A nanobody against a lactose-family PTS component IIA

We started from a nanobody of 114 residues, modelled against a helical patch and neighbouring loop of the PTS family lactose-N,N'-diacetylchitobiose-beta-glucoside (Lac) porter component IIA from Carnobacterium. All the structures here were computer models, and every effect on binding was predicted from them rather than measured.

The target sequence: MRDERTLNLTEQALKIILHAGDGKLLTTEALKHLENGESMQAEKKLDQAQESLRIARGTQMDVIQMETNGQKVPHLHLFAHAQDILMTATSEWTMATHIAVLVNKEDT

The starting nanobody: QVQLVESGGGLVQAEGSLRLSCLVSGDTSGVANMGWYRQAPGKQREFVARIFGFGATNYADSVRGRFTISKDNSKKTLYLQMGSLQPEDTAVYYCRLRTDDEYWGQGTQVTVSS

Structure prediction before any mutation:
């Protein structure tokens, strides 16, 4: 039994969930600002979301690097869930940045 | 206090290239929507290019495909790479930084001869 690797993967999954979840929340807050015409506040939230997602992606990459280095990484449903959350958070953030660009009217 | 200083302007032949720089001094640790604007003699200042804190860019139709905006956060510098320059690009180019406040540089002259 590789309890130490399973515990480490669980910690990595929880870290991804935490930071990807923060990214989703900040992205939603940015969209609320856009609804109110508060473009600068929305941009601040999108930048904060980007940083949270960067941390989550870095954590995911650490696990991928373990496999590249020949380590066996156990299959963990929690880690799969964490990756799904990261993917959806990234997609939401990406769309929100496009919306922010499209509604920016201060430079015309 | 934030200050913006443009450089890199000058005289260039048509079809030539220039790279403008805008050095940002002061605390800009927050989000910065930055951009380049230009003003030709007798005309209103017009938008050229913009870069958002999250990295997205936007260009005026007249410069799309010829100009590239970029930034280097470690050097606190905004750039405008201008290619395929035409006499119509002759103007004073201004750097703009938008946070909660709006900041402008002093401008740098670009003159494109035919």
């Amino acid at each position: 039994m590789r309890d130490e690797r399973t515990l480490n993967l669980t910690e990595q999954a929880l870290k991804i969930i935490l930071h990807a979840g923060d990214g989703k929340l900040l992205t939603t807050e940015a969209l609320k600002h856009l609804e109110n015409g508060e473009s600068m506040q929305a941009e601040k939230k999108l930048d904060q979301a980007q940083e949270s997602l960067r941390i989550a992606r870095g954590t995911q990459m650490d696990v991928i690097q373990m496999e590249t280095n020949g380590q066996k990484v156990p299959h963990l449903h929690l880690f799969a869930h964490a990756q799904d959350i990261l993917m959806t958070a990234t997609s939401e953030w990406t769309m929100a940045t496009h919306i922010a660009v499209l509604v920016n009217k201060e430079d015309t | 206090q934030v200050q913006l200083v443009e450089s890199g302007g000058g005289l260039v032949q048509a079809e030539g290239s220039l790279r403008l720089s805008c050095l940002v001094s002061g605390d800009t640790s927050g989000v910065a929507n930055m951009g380049w604007y230009r003003q030709a003699p007798g005309k209103q200042r017009e938008f050229v290019a913009r870069i958002f804190g999250f990295g997205a860019t936007n260009y005026a139709d007249s410069v799309r495909g010829r100009f590239t905006i970029s930034k280097d956060n470690s050097k606190k510098t905004l750039y405008l790479q201008m290619g395929s320059l035409q006499p119509e690009d002759t103007a004073v180019y201004y750097c703009r930084l938008r946070t909660d406040d709006e900041y402008w540089g002093q401008g740098t002259q670009v003159t494109v001869s035919s």

Residues were numbered sequentially along each chain, not by an antibody scheme. From CDR2, Phe54 lay against the target's Glu43, Leu46, Trp93, Thr97, Ala100 and Val101, with a backbone hydrogen bond to Asp47, while Phe52 covered Glu43, Val101 and Asn104. In CDR1, Val31 rested on the target's Lys44 and Asp47, and Asn33 hydrogen-bonded to Glu43. Framework Phe47 leaned on the target's Asp107, and the nanobody's Arg50, Arg98 and Asp100 formed salt bridges with Asp107, Glu106 and Lys44, respectively.

In each round a script mutated the best nanobody so far, which we will call the reference.

Round 1. Phe52Leu + Arg96Lys scored far below the starting design. The variant could not be placed reliably on the target, so there were no new contacts to read. Phe52 had covered the target's Glu43, Val101 and Asn104, whereas Arg96 in CDR3 had no stable partner. Losing the broad aromatic ring was a plausible cause, though the two mutations were not separated.

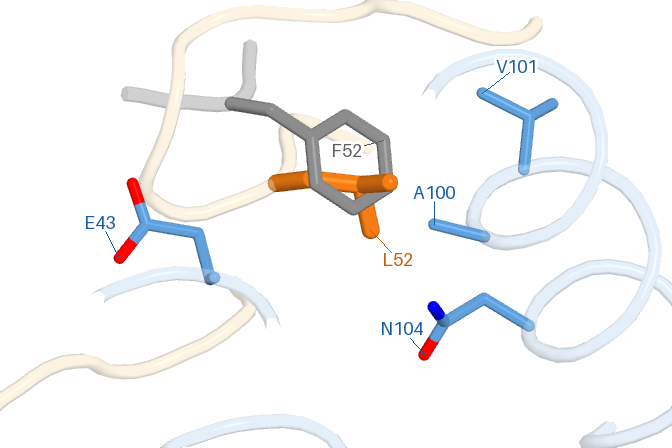
Phe52Leu near the target's Glu43, Ala100, Val101 and Asn104, with the old side chain in gray, the new one in orange and target residues in blue. Throughout, dashed lines are the polar contacts of just the one model drawn; the description keeps to bonds found in a majority of the models.

Round 2. Ala32Leu + Asn33His was predicted to boost binding, and became the reference. In CDR1, Ala32 had made no lasting contact, but leucine reached the target's Met40, Glu43 and Lys44. His33 kept the hydrogen bond to Glu43 and added one to Glu106. Leucine suits methionine and the carbon stems of charged side chains, and histidine can donate hydrogen bonds to acids, so either or both may have helped.

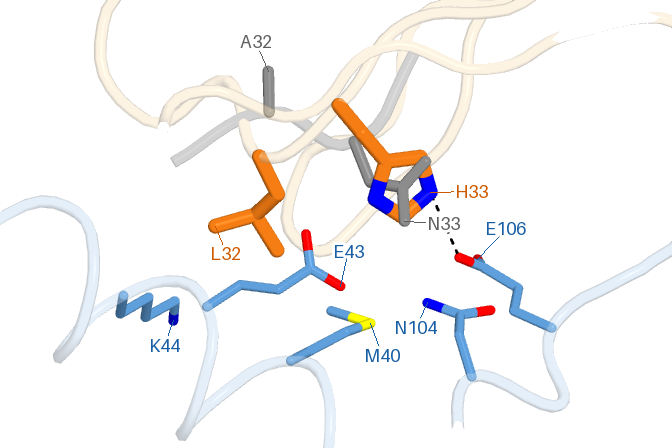
Ala32Leu + Asn33His with the target's Met40, Glu43, Lys44, Asn104 and Glu106.

Round 3. With Arg50His, predicted affinity fell sharply. Arg50, in CDR2, had formed a salt bridge with the target's Asp107, and without it the model found no convincing pose. Histidine is shorter and mostly uncharged, so this acidic loop probably called for a long, positive side chain.

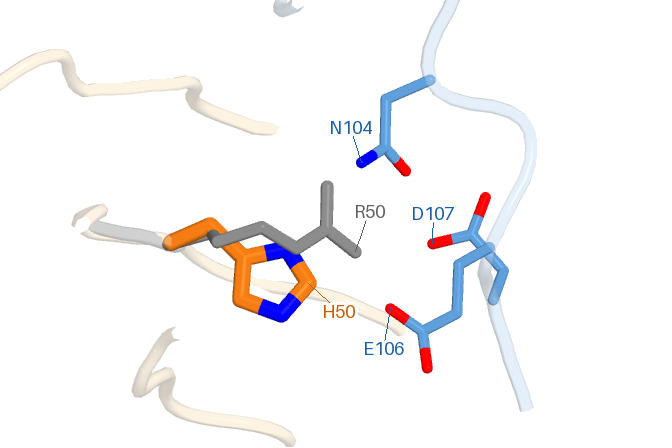
Arg50His laid onto the earlier design's pose, beside the target's Asn104, Glu106 and Asp107.

Round 4. His33Lys + Phe52Asp ranked far worse than the reference. His33 had bonded to the target's Glu43 and Glu106, and Phe52 had lain against Glu43 and Val101; the variant had no dependable placement. Aspartate would trade a hydrophobic ring for a negative charge beside a glutamate, which seemed unfavorable, but the lysine may have shared the blame.

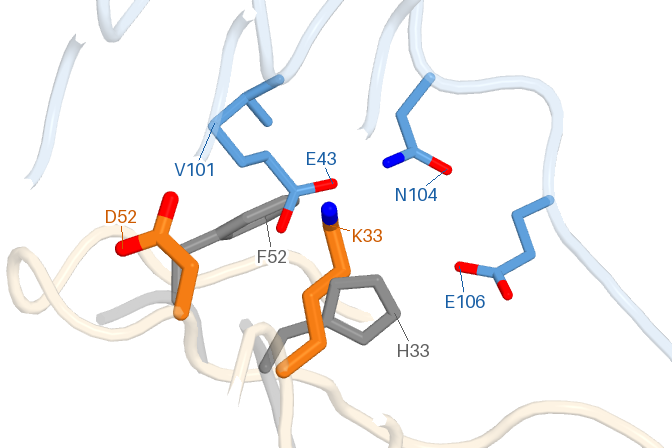
His33Lys + Phe52Asp laid onto the earlier design's pose, with the target's Glu43, Val101, Asn104 and Glu106.

Round 5. The Gly53Asp + Phe54Leu variant was predicted to bind more weakly, and it sat differently. Gly53 had only grazed the target's Asp47 and Gln50. Now both new CDR2 residues made backbone hydrogen bonds to Gln50, and Leu54 lay against the target's Gln50, Leu53 and Trp93, without the phenylalanine's contacts to Glu43, Leu46, Asp47, Thr97 and Val101. The smaller side chain, a new acid near Asp47, or both could have driven the shift.

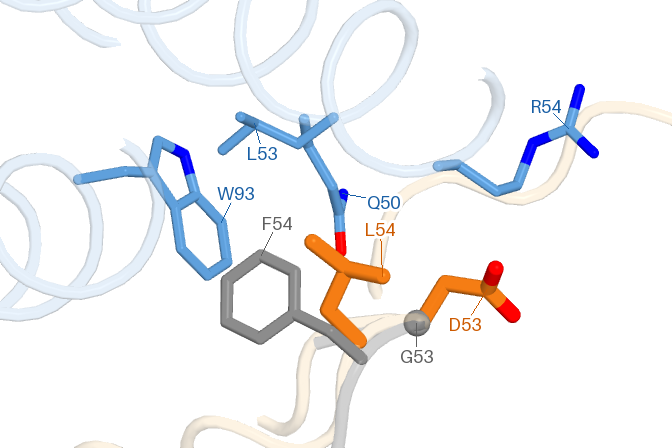
Gly53Asp + Phe54Leu, with the old binder laid onto the new pose, near the target's Gln50, Leu53, Arg54 and Trp93.

Round 6. Arg96Phe + Thr99Val, both in CDR3, scored far below the reference. Although unengaged at the start, Arg96 by now formed a salt bridge with the target's Glu106, while Thr99 just brushed Met40. No trustworthy pose emerged for the variant. Removing the charge that faced Glu106 seemed the likelier cause, though neither mutation was tried alone.

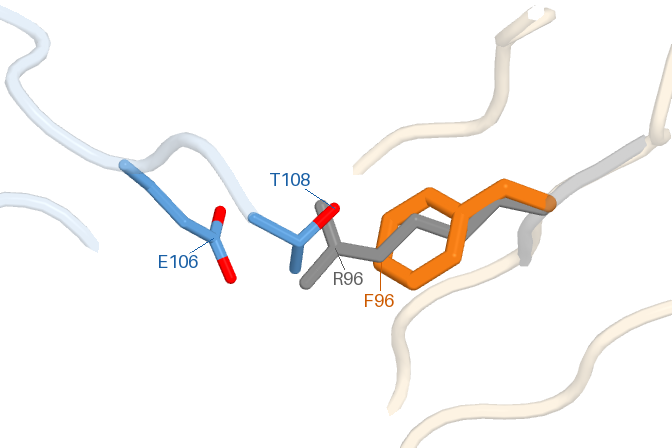
Arg96Phe laid onto the earlier design's pose, near the target's Glu106 and Thr108.

Round 7. Asn58Lys raised predicted affinity and was carried into the new reference. Asn58, in CDR2, had simply rested on the target's Val101. Lysine kept that contact and reached further, to a hydrogen bond with the backbone of Asn104 and a salt bridge with Asp107. The nanobody's Arg50 also gained a hydrogen bond to Asn104. A carbon stem with a positive tip apparently suited a spot where hydrophobic helix met acidic loop.

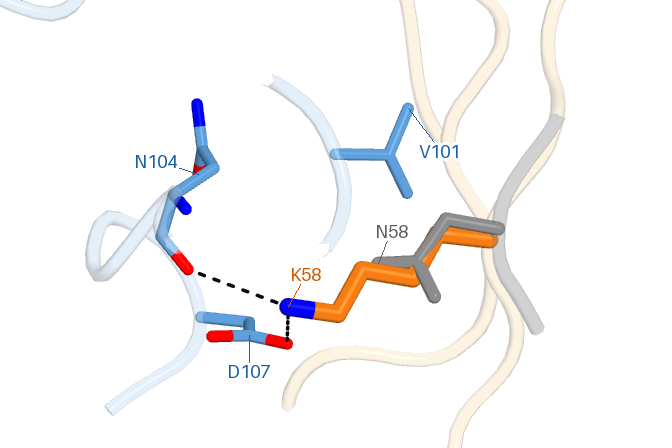
Asn58Lys with the target's Val101, Asn104 and Asp107.

Round 8. Arg98Thr was predicted to diminish binding. From CDR3, arginine had both lain against the target's Met40 and paired with Glu106, whereas threonine hardly reached Met40 and lost the pairing. The nanobody's Lys58 also gave up its salt bridge to Asp107, while gaining a hydrogen bond to the backbone of Val101. Length and charge probably both mattered at position 98.

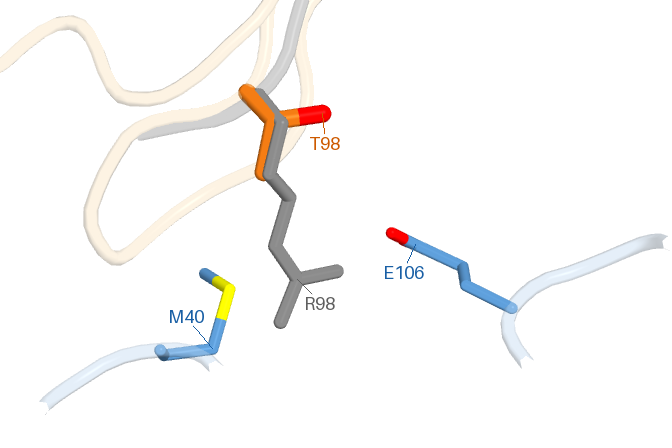
Arg98Thr with the target's Met40 and Glu106.

Round 9. Ala56His ranked worse than the reference. This CDR2 alanine had scarcely met the target's Val101, and histidine pressed against Thr97, His98 and Val101. Meanwhile, the nanobody's Phe54 lost its backbone hydrogen bond to Asp47. The added bulk may have nudged the loop out of place, costing more than the extra contact was worth.

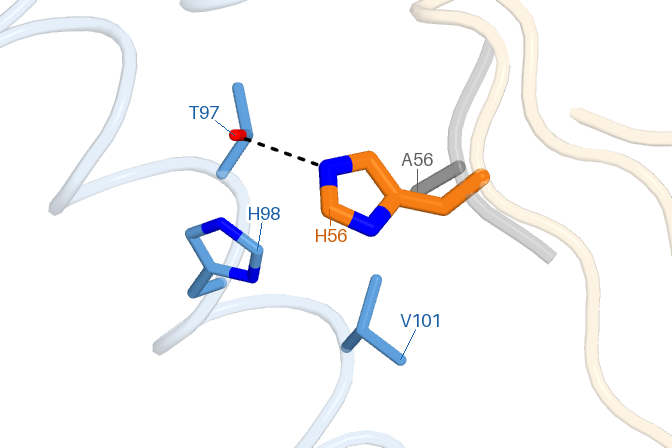
Ala56His with the target's Thr97, His98 and Val101.

Round 10. Predicted affinity dropped steeply with Leu32Ile + Arg50Val. Leu32 had covered the target's Met40, Glu43 and Lys44, and Arg50 had bonded to Asn104; the variant's position was too uncertain to interpret. Round 3 made the short, neutral residue at position 50 the natural suspect, leaving the effect of isoleucine unknown.

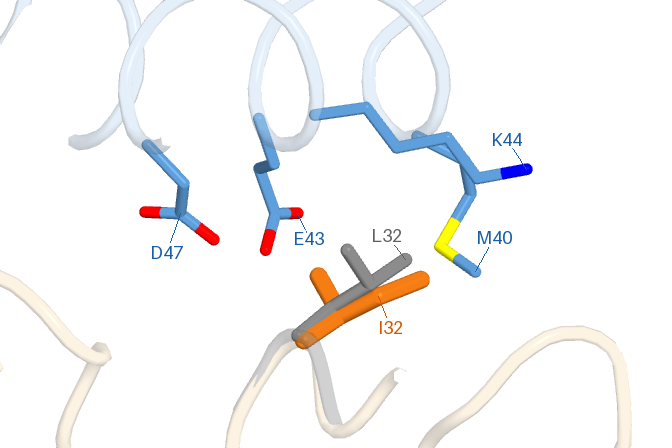
Leu32Ile laid onto the earlier design's pose, with the target's Met40, Glu43, Lys44 and Asp47.

Round 11. Arg50Lys scored about level with the reference, so arginine stayed. Lysine preserved the hydrogen bond to the target's Asn104 and added a salt bridge to Glu106. The target's Asp107 swapped partners, from the nanobody's Lys58 to Arg96. Set beside histidine and valine, this suggested that position 50 needed reach and positive charge more than arginine itself.

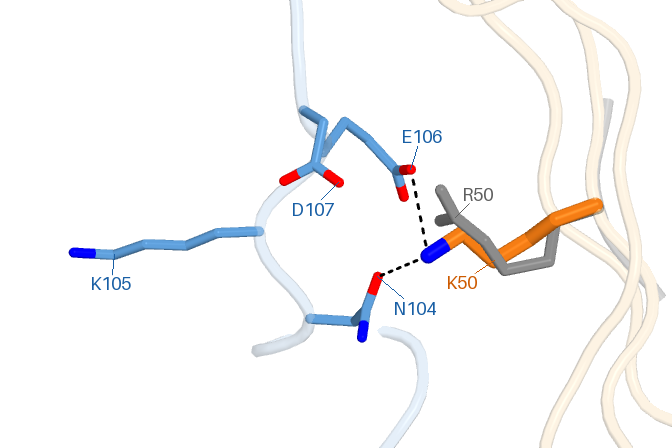
Arg50Lys with the target's Asn104, Lys105, Glu106 and Asp107.

Round 12. Gly53Val was predicted to weaken binding. Valine made firmer contact with the target's Asp47 than glycine had, but the nanobody lost the hydrogen bonds from His33 to Glu43, from Arg50 to Asn104 and from the Phe54 backbone to Asp47. Together with round 5, this suggested that the loop needed glycine's small size or backbone freedom.

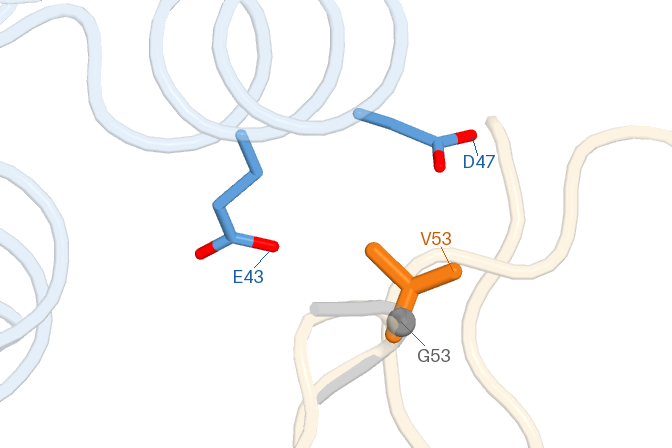
Gly53Val with the target's Glu43 and Asp47.

Round 13. Leu32Arg ranked far worse than the reference. Arginine still lay against the target's Met40 and Lys44, and even bonded to the Met40 backbone, but it left Glu43 and brought a positive charge close to Lys44. The nanobody's Asp100 lost its salt bridge to that lysine, and His33 its bond to Glu43. Repulsion and bulk were the likely culprits, so positive charge did not help everywhere on this target.

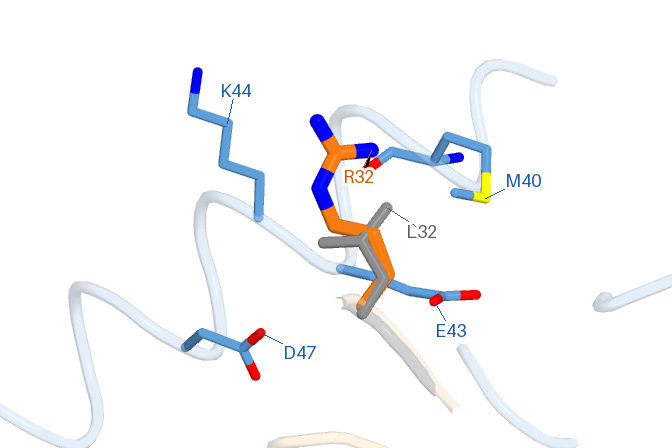
Leu32Arg with the target's Met40, Glu43, Lys44 and Asp47.

Round 14. The Phe52Tyr + Glu102Leu variant was predicted to bind more tightly, and took over as the reference. Tyrosine kept the ring against the target's Glu43 and Val101 and hydrogen-bonded to Asn104, which Arg50 released. In CDR3, Glu102 had no regular partner, and leucine only skimmed the target's Glu106. The gain could have come from the added hydroxyl, from removing a negative charge near an acidic loop, or from both.

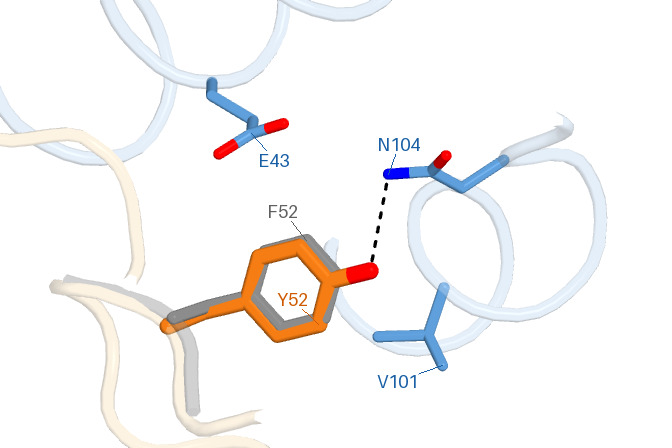
Phe52Tyr with the target's Glu43, Val101 and Asn104.

Round 15. Tyr52Arg was predicted to diminish binding greatly. Tyrosine had covered the target's Glu43 and Val101 and bonded to Asn104, but with arginine the model settled on no credible pose. Even a charge complementary to Glu43 did not make up for the ring. This single mutation supported what rounds 1 and 4 had implied, that position 52 favored an aromatic residue.

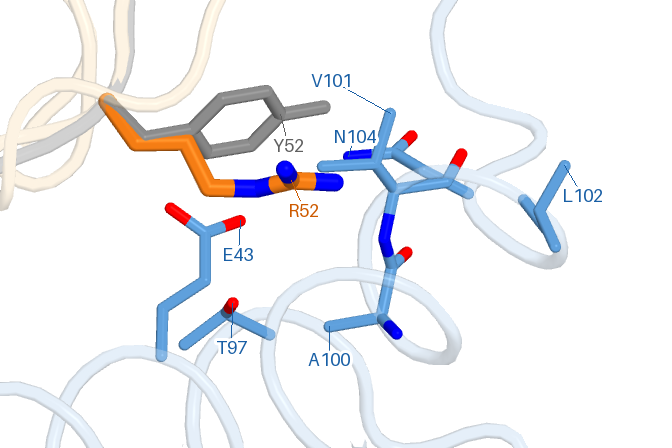
Tyr52Arg laid onto the earlier design's pose, with the target's Glu43, Thr97, Ala100, Val101, Leu102 and Asn104.

Round 16. Leu32Tyr scored below the reference. Tyrosine retained leucine's contacts with the target's Met40 and Glu43, but not with Lys44. The nanobody's Phe54 gained a backbone hydrogen bond to Gln50, while Asp100 lost its salt bridge to Lys44, as it had with arginine at position 32. Both larger residues seemed to disturb the arrangement around that lysine.

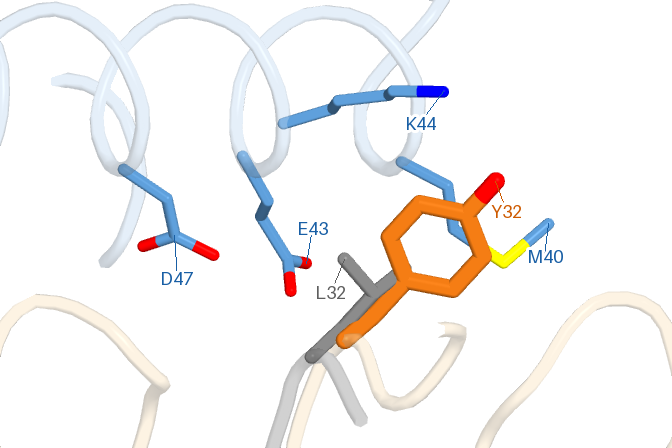
Leu32Tyr with the target's Met40, Glu43, Lys44 and Asp47.

The best design overall was therefore the one from round 14, carrying Ala32Leu + Asn33His + Phe52Tyr + Asn58Lys + Glu102Leu. It ranked far better than the start, although confidence in its predicted interface was only moderate.

The final sequence: QVQLVESGGGLVQAEGSLRLSCLVSGDTSGVLHMGWYRQAPGKQREFVARIYGFGATKYADSVRGRFTISKDNSKKTLYLQMGSLQPEDTAVYYCRLRTDDLYWGQGTQVTVSS

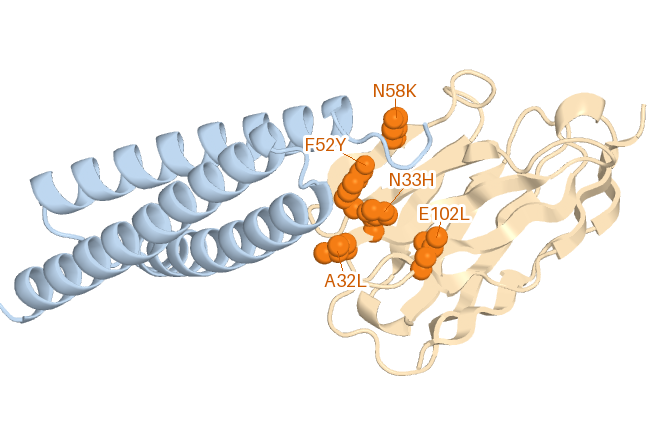
The final complex, with the target in pale blue, the nanobody in pale orange and side chains that differ from the start as orange spheres.

So what did this target want? On its helices, the predictions favored aromatic and hydrophobic cover. That meant the nanobody's Phe54 over the patch around Leu46, Trp93 and Val101, a ring at position 52 with tyrosine also bonding to Asn104, and a mid-sized leucine at 32 against Met40, Glu43 and Lys44. Beside these, the nanobody's His33 linked the target's Glu43 and Glu106, and its Asp100 paired with Lys44.

Toward the acidic loop, the predictions favored long, positive side chains: arginine or lysine at 50, arginine at 96 and 98, and lysine at 58. Their partners shifted between models, so the overall charge may have mattered more than any one pairing. In the final model, Arg96 and Arg98 held the target's Glu106, Arg50 joined framework Tyr37 and Phe47 at Asp107, and Lys58 only rested on Val101. The changes the predictions argued against were shortening and neutralizing those basic residues, giving up the ring at 52, adding bulk at Gly53 or Ala56, and placing a larger residue at 32, especially a positive one next to the target's Lys44.